An exposed hydrophobic helix flanked by charged side chains and loops poses a mixed chemical problem: a binder must cover nonpolar surface while accommodating polar groups that would otherwise face water. Such a site was examined on a bacterial Roadblock/LC7 family protein. All structures, and every gain, loss or neutral effect, were computed rather than measured.

Target sequence: MDPQLTSIIVPSEEIAHIEECLSRLVEDTGSDYALLLDKSGQVISSKGDGDRQDITALGALIAGVFASSREVAKLLRERDFRASFQQGVRENIFIALIEEQWILCIIFNKGTHIGLVKVLTKKATDELAAVLERVRQQHKARDEVLGSAFRTSMEDTIDLLFRD

Starting 85-residue minibinder: SISFKEILDVALEVAKQVVKNVIKNDKEQAEFFKKVDLSDKDNPEFKLALELVFEYYLKKLLEKGIITKKEANKFLKELYDELYN

This is the structural model for those sequences.
Amino acid sequence: MDPQLTSIIVPSEEIAHIEECLSRLVEDTGSDYALLLDKSGQVISSKGDGDRQDITALGALIAGVFASSREVAKLLRERDFRASFQQGVRENIFIALIEEQWILCIIFNKGTHIGLVKVLTKKATDELAAVLERVRQQHKARDEVLGSAFRTSMEDTIDLLFRD
Amino acid sequence: SISFKEILDVALEVAKQVVKNVIKNDKEQAEFFKKVDLSDKDNPEFKLALELVFEYYLKKLLEKGIITKKEANKFLKELYDELYN
Repeated sequence: MDPQLTSIIVPSEEIAHIEECLSRLVEDTGSDYALLLDKSGQVISSKGDGDRQDITALGALIAGVFASSREVAKLLRERDFRASFQQGVRENIFIALIEEQWILCIIFNKGTHIGLVKVLTKKATDELAAVLERVRQQHKARDEVLGSAFRTSMEDTIDLLFRD
Repeated sequence: SISFKEILDVALEVAKQVVKNVIKNDKEQAEFFKKVDLSDKDNPEFKLALELVFEYYLKKLLEKGIITKKEANKFLKELYDELYN
């Protein structure tokens, strides 16, 4: 994976698995919304009730909240908090980290108990971790078969397109 | 603005050139690409080469400000749909 592209490319088949997973989570918890984000705050997939035109901004802000919570964790000698809960008057947000790379966020109201969210989110994070591992293996296999000679020739060829 | 088709066409041509070059100049890569017919875009080894070339080209377009990060991610999704659907 090229380190300057921070997002892992997710094949369309795996996107469908993610969408099914998020749909089940929302349905089974009765929650309002679920988002899967990468660490930069880019939305990989979302499912939920209603129109949300601010989904990109919401993702970025949630990723920022999580990043700040990591700094608190460091002061407490924790590597990461595995989960975070934000309780509001109308809405609650439960945030869970997946394999140090993806962030799952569940938005729910008082009609859904946090205990149910925790249990079903654990199931969802296990499924999503399996998806992430499959994607990582696909990228690793590609990088292993295309050696440095290919990369050097590719970079030289493309870089020439931009020199003049 | 640049379209997905324009980016794909450049990446296809570059991938063909790079495959031809490494076949001549690297024994391990020559063996990996031994069975590649460059007129056959469904070849699995060529698809891998095309993916890497496309990703690097998007990186350069992004660095030059020709596309946005949002557009780059959209184009990557379109590539995967094209190759695997």

Each variant carried mutations in the current lead, initially this four-helix binder.

Variant 1 combined D26L, I66R and K69G. Binder Asp26 lay against target Ala149, while the other positions grazed target Phe162 and Ser40. The mutations were expected to leave binding about unchanged. The leucine kept the Ala149 contact and the others remained marginal, suggesting tolerant positions.

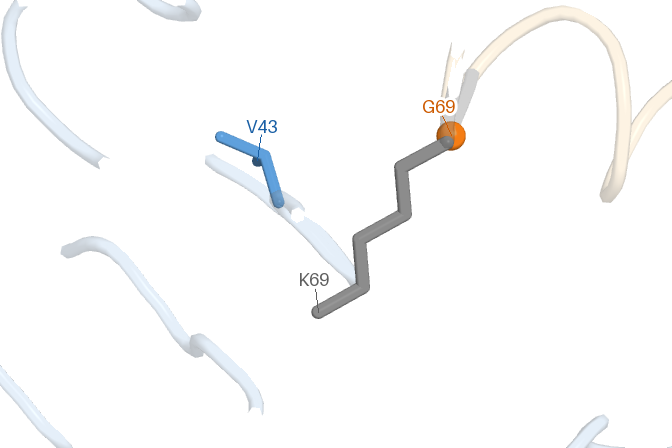
K69G near target Val43, with the old binder superposed on the new pose (old side chain gray, new orange, target blue). Each close-up shows one of several predicted models, with close polar atoms joined by dashes; the text goes by what most predictions agree on, which may be fewer bonds.

Variant 2 carried F33V, L52F and Y80V. Binder Phe33 and Leu52 shared target Leu146 and Phe150, and binder Tyr80 covered target Ile9 and Pro11. The prediction classed it as affinity-neutral. Both valines gave up contacts, while the phenylalanine added target Arg142, possibly compensating.

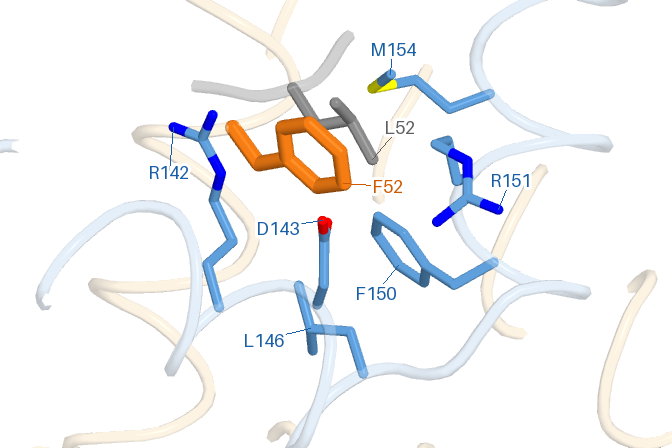
L52F among target Arg142, Leu146, Phe150 and Met154.

Variant 3 introduced V19L, L61W and E63R. Binder Leu61 rested on target Phe162; the other positions skimmed target Phe150 and Gln4. Predicted affinity was far lower than the current lead's. No reliable pose emerged, so crowding by tryptophan remained conjecture.

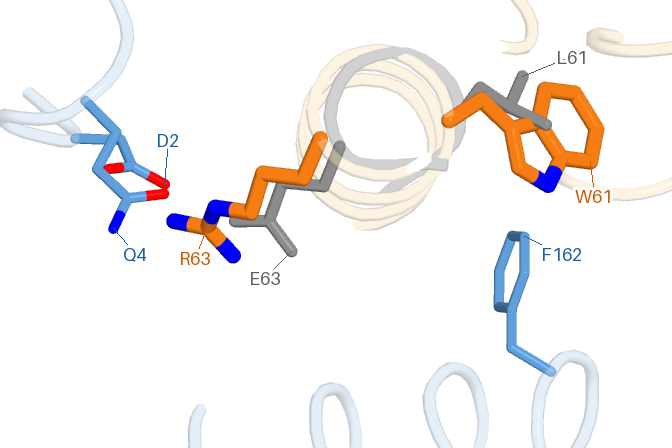
L61W and E63R on the earlier pose, near target Asp2, Gln4 and Phe162.

Variant 4 comprised L52N, K60N and D81N. Binder Leu52 faced the hydrophobic helix, Lys60 paired with target Asp159, and binder Asp81 had no persistent partner. Binding was expected to stay much the same. Binder Asn52 hydrogen-bonded to target Arg151, perhaps offsetting the lost ion pairing.

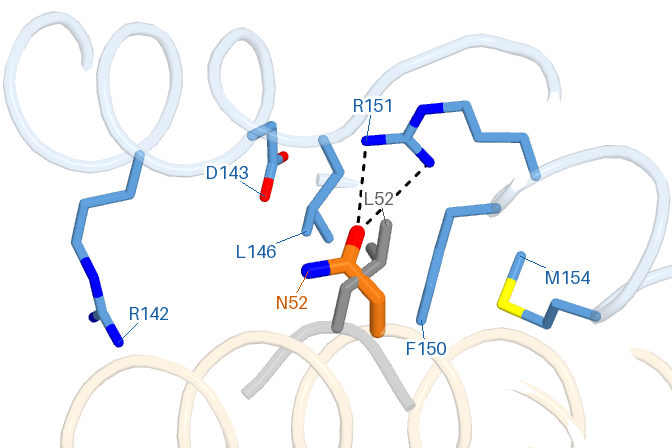
L52N beside target Leu146, Phe150 and Arg151.

Variant 5 combined V14F, V18L and K59N. The helix 1 valines lined the target surface from Phe150 to Ile158, and the lysine paired with target Asp2. It was computed to be affinity-reducing. The pose was uncertain, though the larger side chains may have fitted poorly between the helices.

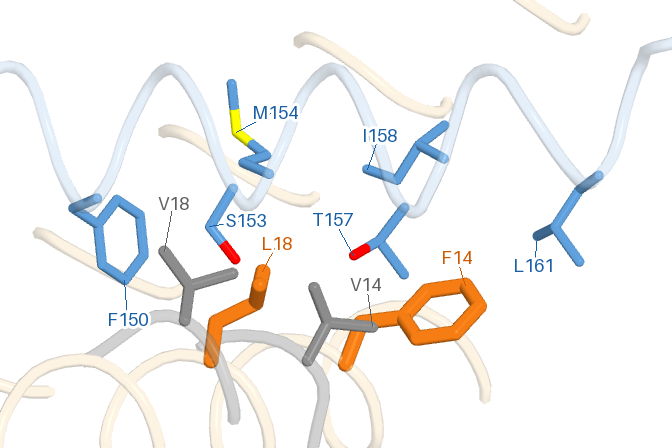
V14F and V18L with target Phe150, Met154, Thr157 and Ile158.

Variant 6 carried V22I, facing target Ala149 and Phe150, and F32I, facing target Val145 and Leu146. Modelled affinity was similar to the current lead's. Binder Ile22 retained both partners and Ile32 only the leucine, suggesting latitude at this hydrophobic edge.

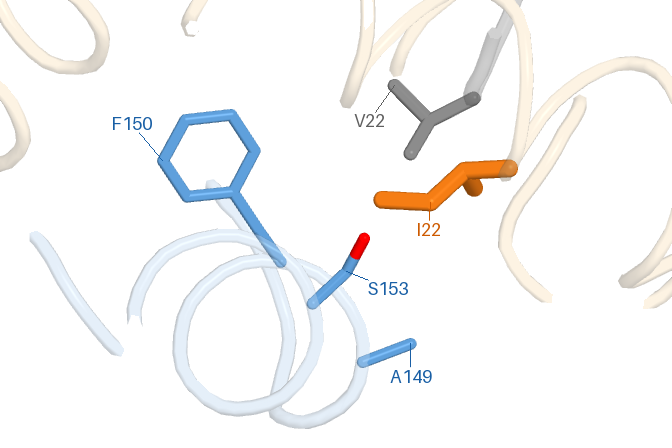
V22I beside target Ala149, Phe150 and Ser153.

Variant 7 introduced V22A, Y57Q and K60V. Binder Val22 touched target Ala149 and Phe150, while the tyrosine and lysine covered target Ile158 and Phe162. The set was expected to weaken binding. The alanine scarcely reached Phe150, the glutamine lost Ile158, and the salt bridge to target Asp159 disappeared. Thinner hydrophobic coverage was a plausible cause.

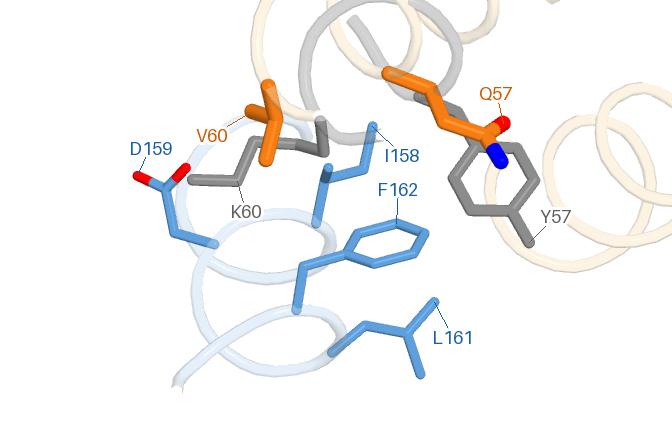
Y57Q and K60V with target Ile158, Asp159 and Phe162.

Variant 8 comprised V53E, Y57E and K69Y. The valine contacted target Phe150 and Met154, the tyrosine target Ile158 and Phe162, and the lysine only brushed target Ser40. The prediction was strongly affinity-reducing. No dependable pose was obtained; burying carboxylates against nonpolar surface was probably costly.

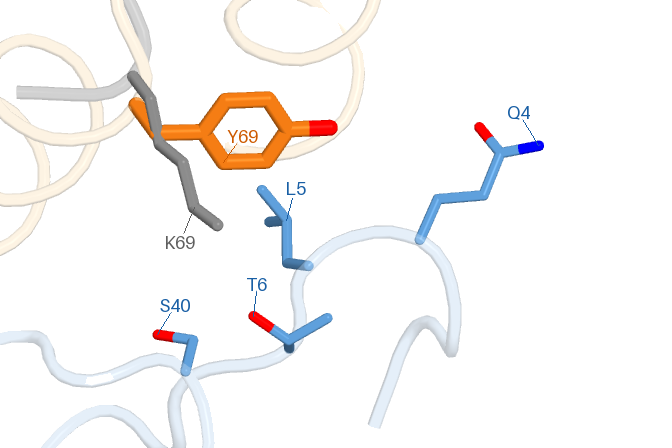
K69Y on the earlier pose, near target Gln4, Leu5, Thr6 and Ser40.

Variant 9 paired V18L, against target Phe150, Ser153 and Met154, with E55D, at a salt bridge to target Arg142. Predicted affinity fell below the current lead's. The leucine kept its neighbours, but the shorter aspartate lost the bridge. Either insufficient reach or added bulk could have been responsible.

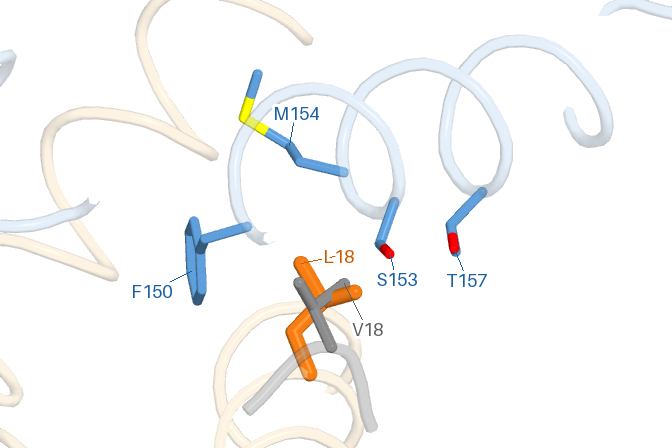
V18L among target Phe150, Ser153, Met154 and Thr157.

Variant 10 combined E45I, L52A and L76E. Binder Glu45 lacked a stable contact, Leu52 lay on the hydrophobic helix, and Leu76 touched target Ile9. Binding was expected to strengthen, and this became the current lead. The isoleucine grazed target Val145 and Leu146, the alanine met target Arg142, and the new glutamate added target Pro11. Binder Glu55 gained a hydrogen bond to target His139. A smaller residue 52 may have let helix 3 resettle, although no mutation was tested alone.

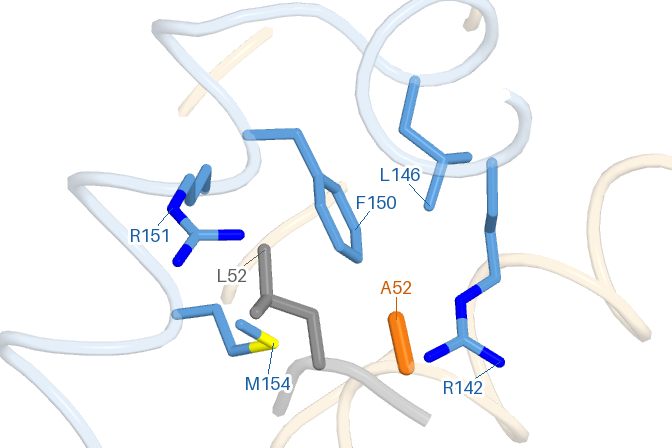
L52A with target Arg142, Leu146, Phe150 and Met154.

Variant 11 carried E51K, E55I and K70Q. Binder Glu55 engaged target Ile9, His139 and Arg142; the other positions lightly touched target Arg142 and Val43. Its computed class was strongly affinity-reducing. The pose shifted and none of the replacements held a contact, consistent with a need for negative charge opposite the arginine.

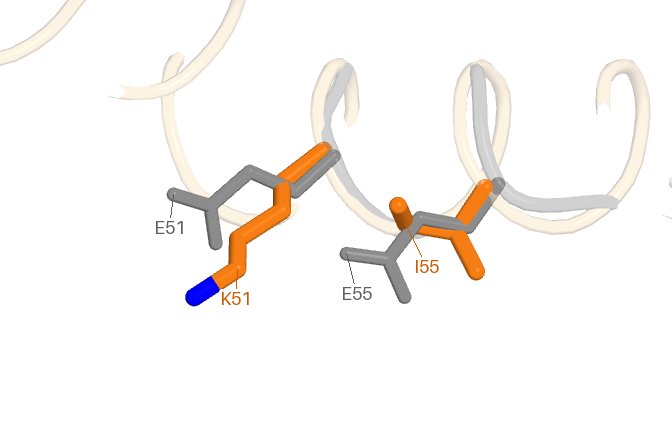
E51K and E55I, with the old binder superposed on the new pose.

Variant 12 paired E63Y, at a position without a steady partner, with E76Y, against target Ile9 and Pro11. Modelled affinity was lower than the current lead's. The tyrosines respectively touched target Asp2 and hydrogen-bonded to target Arg142. These gains did not explain the decline, which may have reflected lost negative charge.

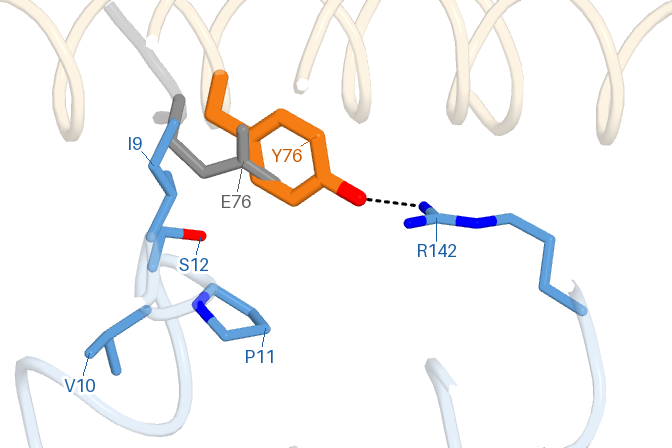
E76Y beside target Ile9, Pro11 and Arg142.

Variant 13 introduced F33Y and L62I. The phenylalanine contacted target Leu146 and Phe150, and the leucine skimmed target Ile9 and Gln42. The pair was expected to strengthen binding and joined the current lead. The tyrosine kept Phe150 and hydrogen-bonded to the Leu146 backbone, while the isoleucine settled against Gln42. Either interaction could have helped.

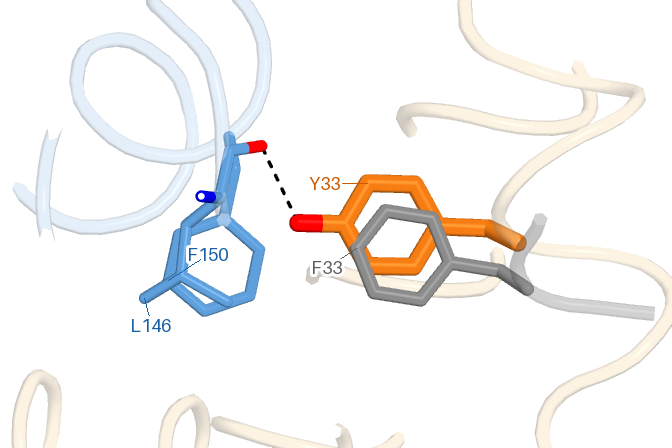
F33Y with target Leu146 and Phe150.

Variant 14 comprised E55V, K59Q and T68H. The glutamate linked target His139 and Arg142, the lysine touched target Ser7, and the threonine brushed target Gln42. It was predicted to be strongly affinity-reducing. The binder moved and all the mutated positions disengaged, again implicating its Glu55 as an anchor.

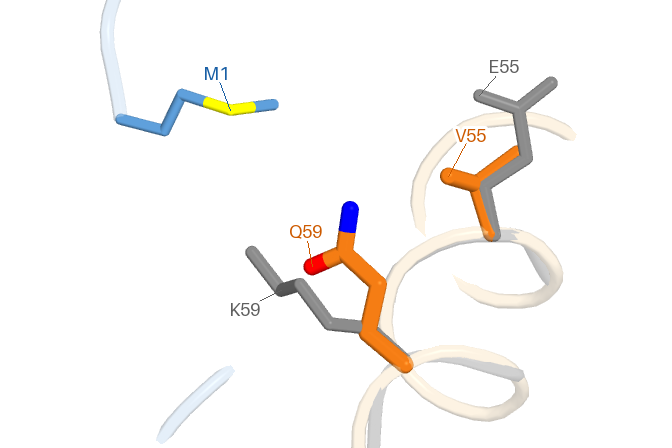
E55V and K59Q near target Met1, with the old binder superposed on the new pose.

Variant 15 combined Q29E, K69L and Y80E. The glutamine lay against target Gly147 and Ala149, the lysine's contacts included a salt bridge to target Asp38, and the tyrosine hydrogen-bonded to target Glu13. Predicted affinity was higher, making this the current lead. Binder Glu29 hydrogen-bonded to the backbone of target Ser148, Ala149 and Phe150, apparently capping the start of that helix. Binder Leu69 kept packing against target Gln42 and Ile44 without the salt bridge, and binder Glu80 bonded to the backbone and side chain of target Ser12. Satisfying exposed amides with carboxylates plausibly contributed.

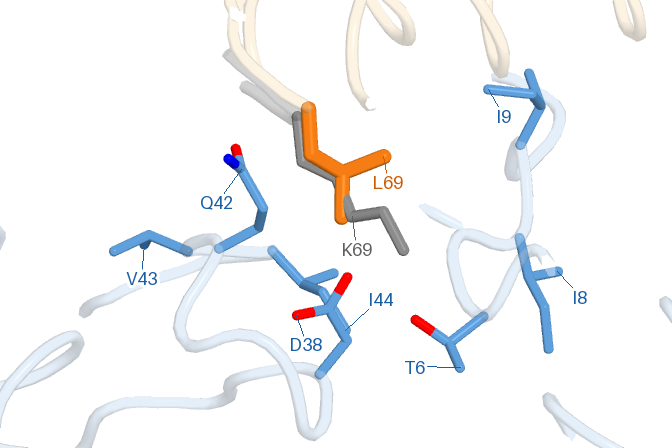
K69L among target Ile8, Asp38, Gln42 and Ile44.

Variant 16 carried E76K and E80Y, whose glutamates contacted target Ile9 and Ser12, respectively. Binding was expected to weaken. The lysine sat near the like-charged target Arg142 and the tyrosine made no lasting contact, suggesting both repulsion and a penalty for lost hydrogen bonds.

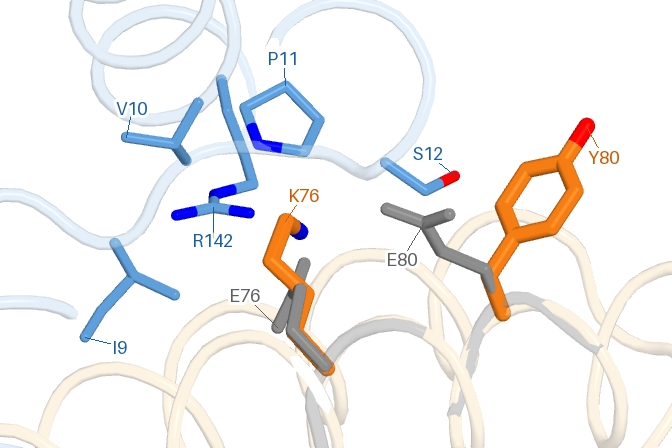
E76K and E80Y with target Ile9, Pro11, Ser12 and Arg142.

Variant 15 was the best overall, with predicted binding far better than the starting design's. It carried Q29E, F33Y, E45I, L52A, L62I, K69L, L76E and Y80E.

Final sequence: SISFKEILDVALEVAKQVVKNVIKNDKEEAEFYKKVDLSDKDNPIFKLALEAVFEYYLKKLIEKGIITLKEANKFEKELEDELYN

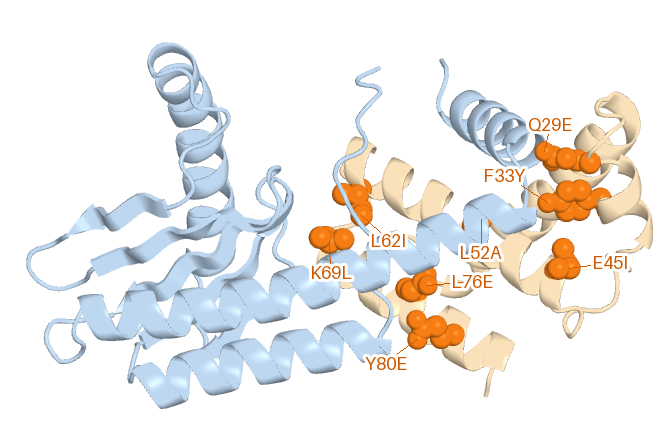
The final complex, with the target pale blue, the binder pale orange and side chains differing from the start as orange spheres.

Overall, the predictions favored hydrophobic coverage of target Phe150, Met154, Ile158 and Phe162, supplied by compact binder valines at 14, 18 and 53 together with Tyr56, Tyr57 and Leu61. Around this core they favored glutamates: binder Glu55 reaching target His139 and Arg142, binder Glu29 and Glu80 meeting backbone amides, and binder Glu76 beside target Ile9. The preferred binder also had a small residue at 52, a hydrogen-bonding aromatic at 33, and aliphatic residues at 62 and 69 against target Gln42. Because mutations always came in groups, individual assignments remained inferences. The predictions argued against enlarging binder positions 14, 18 or 61, placing charge at 53 or 57, shortening or removing the acid at 55, and bringing positive charge near target Arg142.